Q: The target is an IclR-ED domain-containing protein from an unclassified Bradyrhizobium.

Target sequence: MKWIQHVAEGLEMPVNAAASGKAIMAYQSKELISEALSQDLPKPTNLSQTSRRWIEKEFATVREQGYATCVGEIYEGSAAIACPIMLPEGSVLYSVAISGPQERVMDKKMPQRLQILRDTAAALGKALSLGASIRSRH

Starting nanobody (both chains are numbered sequentially): QVQLVESGGGLVQPGGSLRLSCAASRSISDMLLLGWYRQAPGKERESVASHVSGLPIEYADSVKGRFTISRDNAKNTVYLQMNSLKPEDTAVYYCTTILSSSLQMSWGQGTQVTVSS

Backbone model:
């Protein structure tokens, strides 16, 4: 996965299961999605999806709603919500996420957390277009 | 995981001042974003102040000129100086961060600010 290695130094996200991976991959070209889904897809739990058709439907949902979720697909009892960081030209190379125990992430306050996450993703998209670095420590 | 603890809230009269503090469990020099949000009863939450590394600080229009975000890297603390407080500033104030290495967002538990005569 060439673009995943460019996106995050030392970080690899399962595009079929991790909310961050779904949030990025859903916005790639059909060719890149097809290439990614033709690889051996990890199945960390019984809830992880490895069906190409189901994953493509999930990516369509991500594009429609503007965020991705992972409920138990990486670790049982955990969840995450991720929003794509969209650059002005429409490309997505990063995502911002909230993760933790499922009952904390997916509780009745989830819509409010999601709105904060959306606003933050927009601010980071602006920052990246102006030369900010996500990967740099120095 | 970053732990954030807000403090400094309280009851203050209109026109008064408060300084909120947010103590972080990790170096705040590792944060891509430092910010403050607030949520008033019956209202949606709003961003009050945010600082993305490398960009100018942004403030909500309703607080510009009255509120100032700042930081002390040595103390791993983010501040919100709130001056000329108004009743509409009454809310729970939350400190937020995004760790640059993981892009994981964290919030504190919040601190209550009440502006009332």
């Amino acid at each position: 996965m060439k673009w995943i290695q460019h996106v995050a130094e030392g970080l690899e996200m399962p595009v079929n299961a991790a909310a961050s991976g779904k949030a990025i991959m859903a916005y790639q070209s059909k060719e890149l999605i097809s290439e990614a889904l033709s690889q051996d897809l990890p199945k960390p739990t019984n809830l992880s999806q490895t069906s190409r058709r189901w994953i493509e439907k999930e990516f369509a949902t991500v594009r429609e709603q503007g965020y991705a979720t992972c409920v138990g697909e990486i670790y049982e009892g955990s969840a995450a919500i991720a929003c794509p960081i969209m650059l002005p030209e429409g490309s997505v190379l990063y995502s911002v996420a909230i993760s933790g125990p499922q009952e904390r992430v997916m509780d009745k306050k989830m819509p409010q957390r999601l709105q904060i996450l959306r606003d933050t993703a927009a601010a980071l998209g602006k920052a990246l277009s102006l030369g900010a670095s996500i990967r740099s420590r120095h | 995981q970053v732990q954030l603890v807000e403090s400094g809230g309280g009851l203050v009269q209109p026109g008064g001042s408060l300084r909120l503090s947010c103590a972080a469990s990790r170096s705040i020099s590792d944060m891509l974003l430092l910010g403050w949000y607030r949520q008033a009863p019956g209202k949606e939450r709003e961003s009050v102040a945010s600082h993305v590394s490398g960009l100018p600080i942004e403030y909500a229009d309703s607080v510009k000129g009255r509120f100032t975000i700042s930081r002390d890297n040595a103390k791993n603390t983010v501040y919100l100086q709130m001056n000329s407080l108004k009743p509409e500033d009454t809310a729970v104030y939350y400190c937020t961060t995004i760790l640059s290495s993981s892009l994981q967002m964290s919030w504190g538990q919040g601190t209550q600010v009440t502006v009332s005569s």

Every structure and binding outcome here is a computed prediction, not a measurement.

What does the substitution V52L do in the binder's CDR2?

A: It is predicted to be tolerated, with no clear gain. Val52 rests against the target's Ala127, whereas the longer leucine meets Leu124 on the same helix. The salt bridge from binder Glu58 to target Lys126 also disappears. One hydrophobic contact seems to replace another, and the starting design remains the reference.

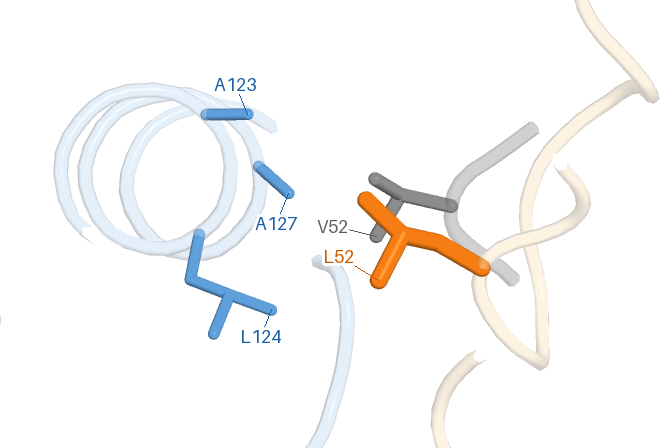
V52L near target Ala123, Leu124 and Ala127, with the old side chain in gray, the new one in orange and target residues in blue. Here and below, any dashes link polar atoms that lie close in one sampled model; a bond that most other predictions lack is treated as absent in the text.

Q: What about L55M, also in CDR2?

A: This candidate is predicted to bind more tightly. Leu55 lies against the target's Ala127 and Leu130, and methionine keeps both while reaching Ala132 in the loop beyond the helix. Its slender, flexible side chain probably follows this nonpolar surface better. The gain comes even though the binder's Glu58 loses its salt bridge. The candidate becomes the reference.

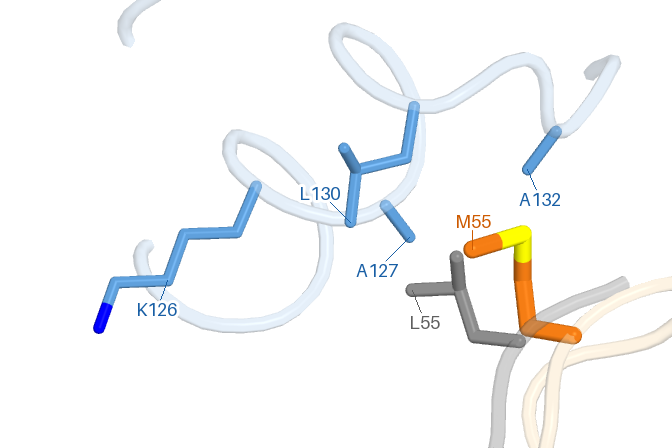
L55M with target Lys126, Ala127, Leu130 and Ala132.

Q: How does V52W fare on that reference?

A: By the model, it is far less likely to bind. In the reference, Val52 nestles against the target's Leu124 and Ala127. With tryptophan, no reliable binding arrangement emerges, so its contacts cannot be read. Since leucine is tolerated here, the large rigid ring probably exceeds the available room. Valine stays.

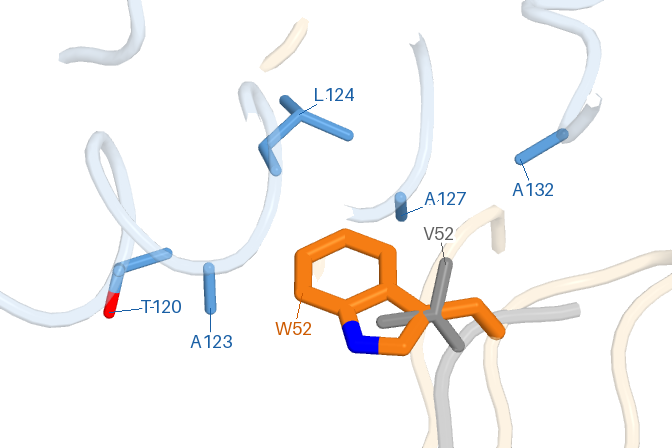
V52W with target Thr120, Ala123, Leu124, Ala127 and Ala132.

Q: And S100Q, in CDR3?

A: Predicted affinity is essentially unchanged. Ser100 only grazes the target's Ile134 and Arg135. Glutamine extends that light touch to Ser133 without forming a firm interaction. Elsewhere, binder Leu33 gains contact with target Leu124, to no evident benefit. The substitution is not kept.

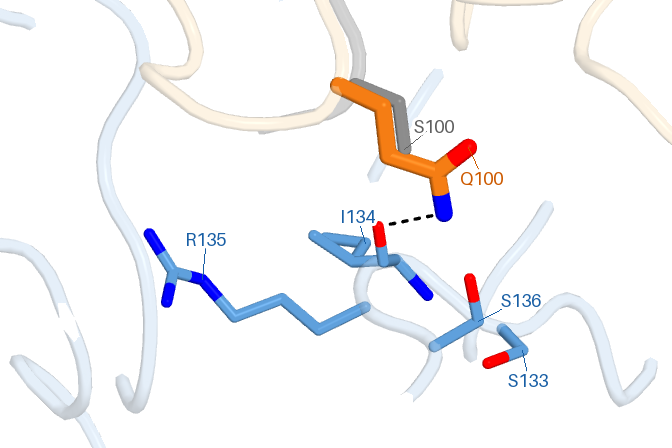
S100Q beside target Ser133, Ile134, Arg135 and Ser136.

Q: What happens with S101E, its neighbor?

A: The substitution is predicted to be neutral. Ser101 brushes the target's Arg135, Ser136 and Arg137. A glutamate might be expected to pair with those arginines, but it settles on no target residue, and binder Met55 loses touch with target Ala132. Nearby opposite charges do not guarantee a salt bridge. The reference stands.

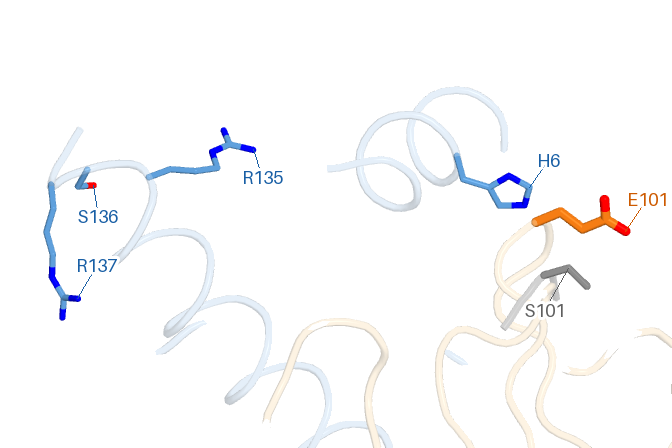
S101E with target His6, Arg135, Ser136 and Arg137.

Q: What does S100R do?

A: It is predicted to stabilize the complex. Where serine only skims the target's loop, arginine hydrogen-bonds to the backbone of Ser133 and Ile134. Its long side chain ends in a guanidinium group, a good donor for backbone carbonyls, which may explain why it gains where glutamine does not. A hydrogen bond from binder Tyr37 to target Thr120 is lost along the way. The reference now carries L55M and S100R.

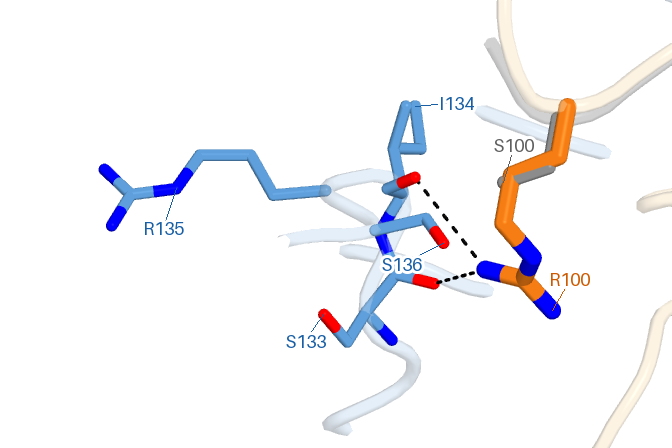
S100R beside target Ser133, Ile134, Arg135 and Ser136.

Q: Further along CDR3, what is the effect of Q104A?

A: Binding is predicted to be much weaker. Gln104 lies against Ala97 on a target strand and hydrogen-bonds to Ser99, including its backbone. Alanine cannot make those bonds and retains only a faint touch on Ala97. The binder also shifts, and its Leu32 loses target Ile134. The glutamine amide appears to help hold CDR3 in place, and it is retained.

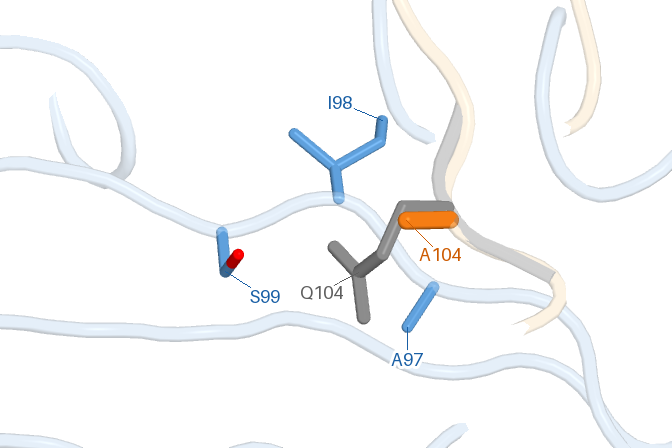
Q104A with target Ala97, Ile98 and Ser99.

Q: How about L103M?

A: This one is predicted to be tolerated, without improving on the reference. Leu103 contacts the target's Tyr94, Ser95, Val96 and Ile134, and forms a backbone-to-backbone hydrogen bond with Ala97. Methionine keeps that bond and the Ile134 contact but gives up the rest, while binder Met105 loses target Ile98. The preserved backbone pairing may matter more than the exact hydrophobic shape. Leucine stays.

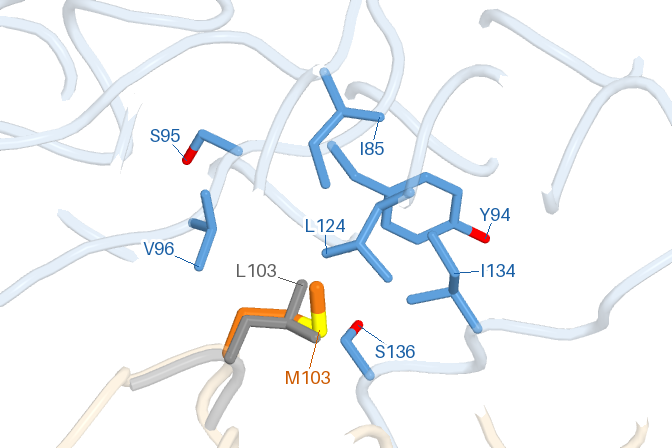
L103M among target Tyr94, Ser95, Val96 and Ile134.

Q: Back in CDR2, what comes of M55W?

A: It is predicted to be severely damaging. Met55 spans the target's Ala127, Leu130 and Ala132, but the tryptophan candidate yields no trustworthy model of the complex. With leucine and methionine both accommodated, the likely problem is a bulky ring that cannot adapt to this surface. Methionine is kept.

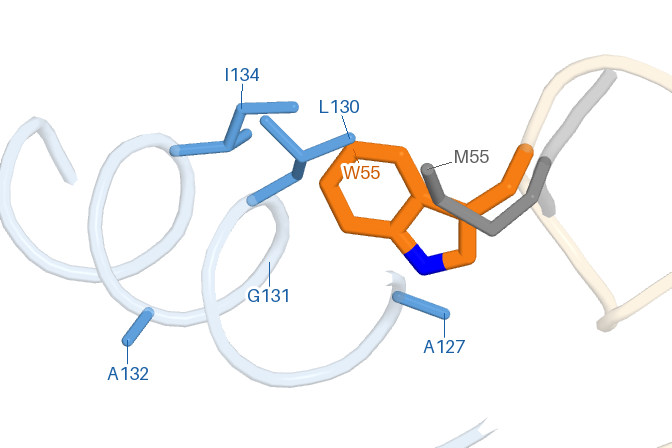
M55W with target Ala127, Leu130, Gly131, Ala132 and Ile134.

Q: What about reversing a CDR2 charge with E58R?

A: Predicted affinity is far lower. In this reference, Glu58 makes only glancing contact with the target's Lys126. With arginine, the binder docks differently, and Arg58 hydrogen-bonds to the backbone of target Leu128 and leans on Leu130. Those contacts belong to a less favorable arrangement. Repulsion from Lys126 may drive the change, and the substitution is dropped.

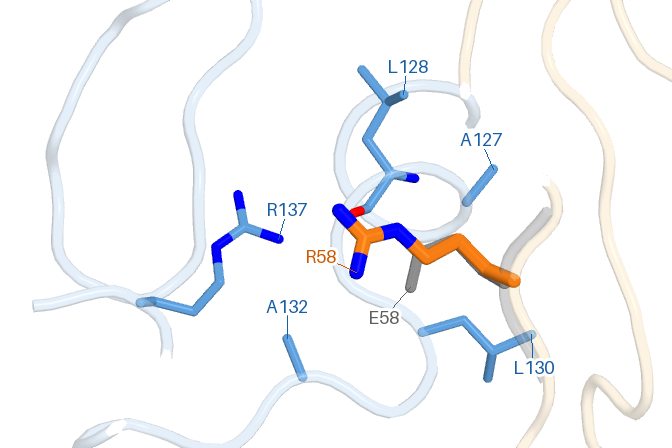
E58R, with the old binder laid onto the new pose, near target Ala127, Leu128, Leu130, Ala132 and Arg137.

Q: How does R100Y compare?

A: The candidate is predicted to bind more weakly. Arg100's hydrogen bonds to the backbone of target Ser133 and Ile134 vanish, and tyrosine merely brushes those residues and Arg135. Like serine and glutamine, it fails to engage the loop, suggesting that arginine's reach and donor groups count for more than size alone. Arginine remains.

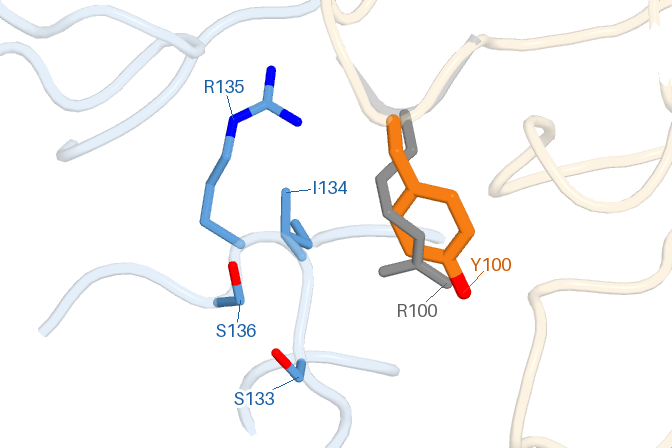
R100Y beside target Ser133, Ile134, Arg135 and Ser136.

Q: And S53T, in CDR2?

A: Predicted binding is much the same. Ser53 hardly reaches the target's Ala132, and threonine has no persistent partner on the target. An extra methyl group at the fringe of the interface seems to matter little, so the reference is unchanged.

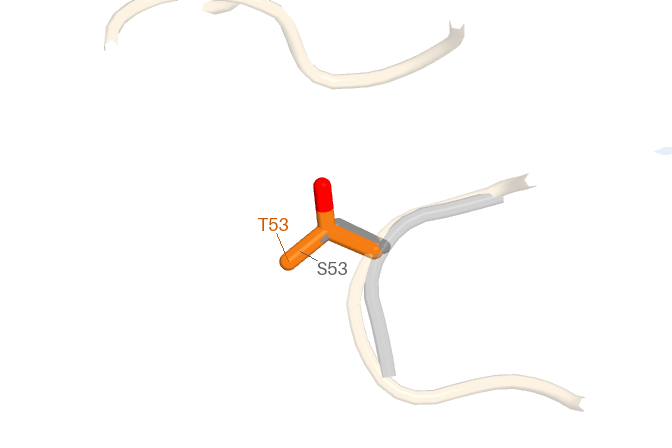
S53T, with no target residue close enough to be drawn.

Q: What does I98V do in the binder's CDR3?

A: It is predicted to be advantageous. In the reference, the binder's Ile98 rests on the target's helical Thr120, whereas valine sits against Val96 on the strand. Valine keeps the branch next to the backbone but is a carbon smaller, which may let it settle more snugly, although the swap of contacts alone does not explain the gain. I98V joins L55M and S100R in the reference.

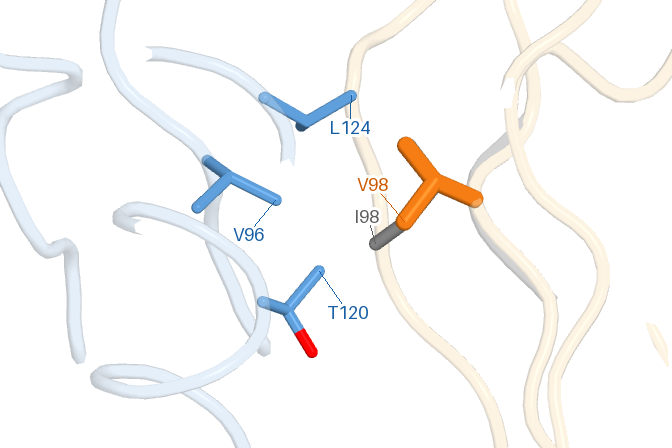
I98V with target Val96, Thr120 and Leu124.

Q: What about V98L at the same position?

A: It is predicted to destabilize the complex strongly. Leucine keeps valine's contact with target Val96 and adds Leu124, but binder Arg100 loses target Ser136, and binder Met105 loses target Ile98. Leucine is the same size as isoleucine but branches farther out, so its shape may push the rest of CDR3 out of position. Valine is retained.

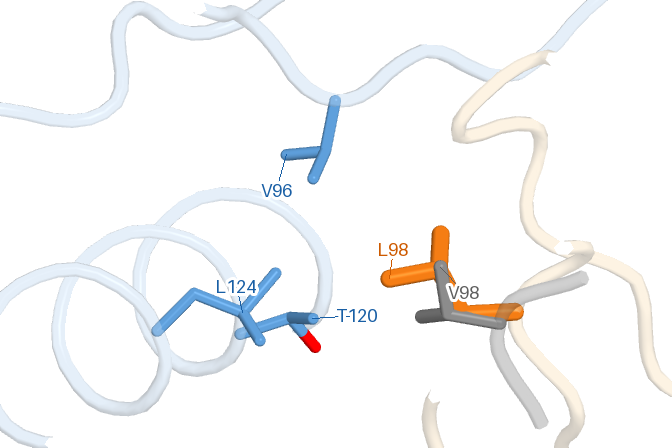
V98L with target Val96, Thr120 and Leu124.

Q: What is the outcome of E58Y?

A: It is predicted to be tolerated, with little change either way. Glu58 forms a salt bridge with target Lys126 in the current reference, while tyrosine makes no lasting target contact. That bridge comes and goes between models and seems dispensable. Given the arginine result, avoiding a positive charge here may matter more than supplying a negative one. Glutamate stays.

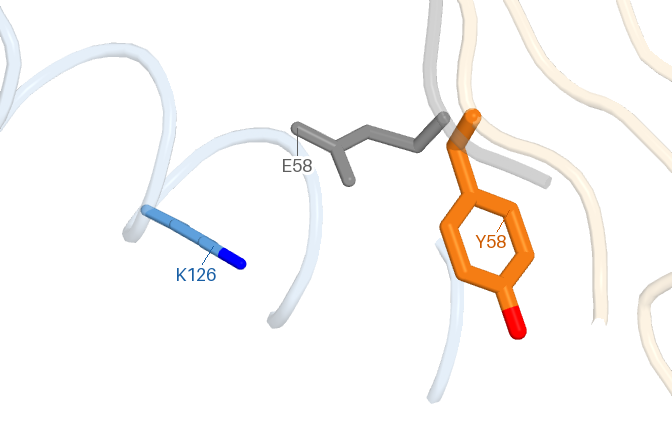
E58Y near target Lys126.

Q: Which design is best overall?

A: The one carrying L55M, I98V and S100R. It is predicted to bind far more tightly than the starting nanobody, and its interface is modelled with confidence.

Its sequence: QVQLVESGGGLVQPGGSLRLSCAASRSISDMLLLGWYRQAPGKERESVASHVSGMPIEYADSVKGRFTISRDNAKNTVYLQMNSLKPEDTAVYYCTTVLRSSLQMSWGQGTQVTVSS

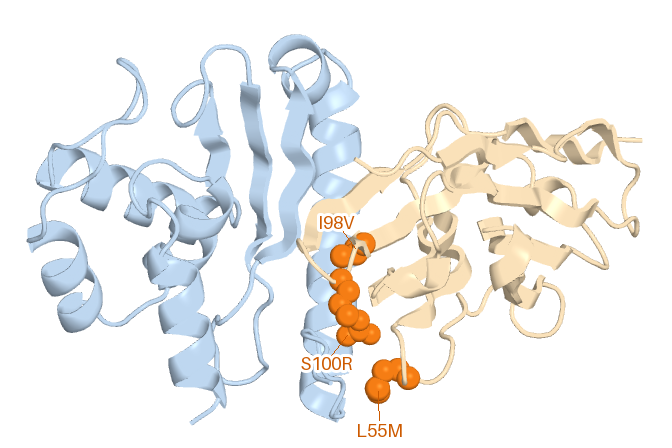
The whole final complex, with the target in pale blue, the binder in pale orange and the side chains that differ from the start as orange spheres.

Q: What does this target want from a binder?

A: The predictions favor a CDR3 that pairs with the target's strand, surrounded by closely fitted hydrophobic side chains. Binder Leu103 and Met105 form backbone hydrogen bonds with target Ala97, and position 103 accepts leucine or methionine. Gln104 supplies an amide that bonds to target Ser99. Position 98 does best with a compact valine against target Val96, and position 100 with an arginine that reaches the backbone of target Ser133 and Ile134.

Along the target's helix and the loop after it, the predictions favor a modest aliphatic residue at binder position 52 and a flexible methionine at 55, together covering Leu124, Ala127, Leu130 and Ala132. Binder Leu32 and Leu33 also meet Leu124. From the framework, Tyr37 and Trp107 add packing, Gln39 hydrogen-bonds to target Gln112, and Arg45 forms a salt bridge with target Asp119, though no candidate varies these residues.

Binder positions 53 and 101 appear peripheral, and 58 accepts glutamate or tyrosine. The predictions argue against tryptophan at 52 or 55, arginine at 58, leucine at 98, trading Arg100 for tyrosine, and trimming Gln104 to alanine.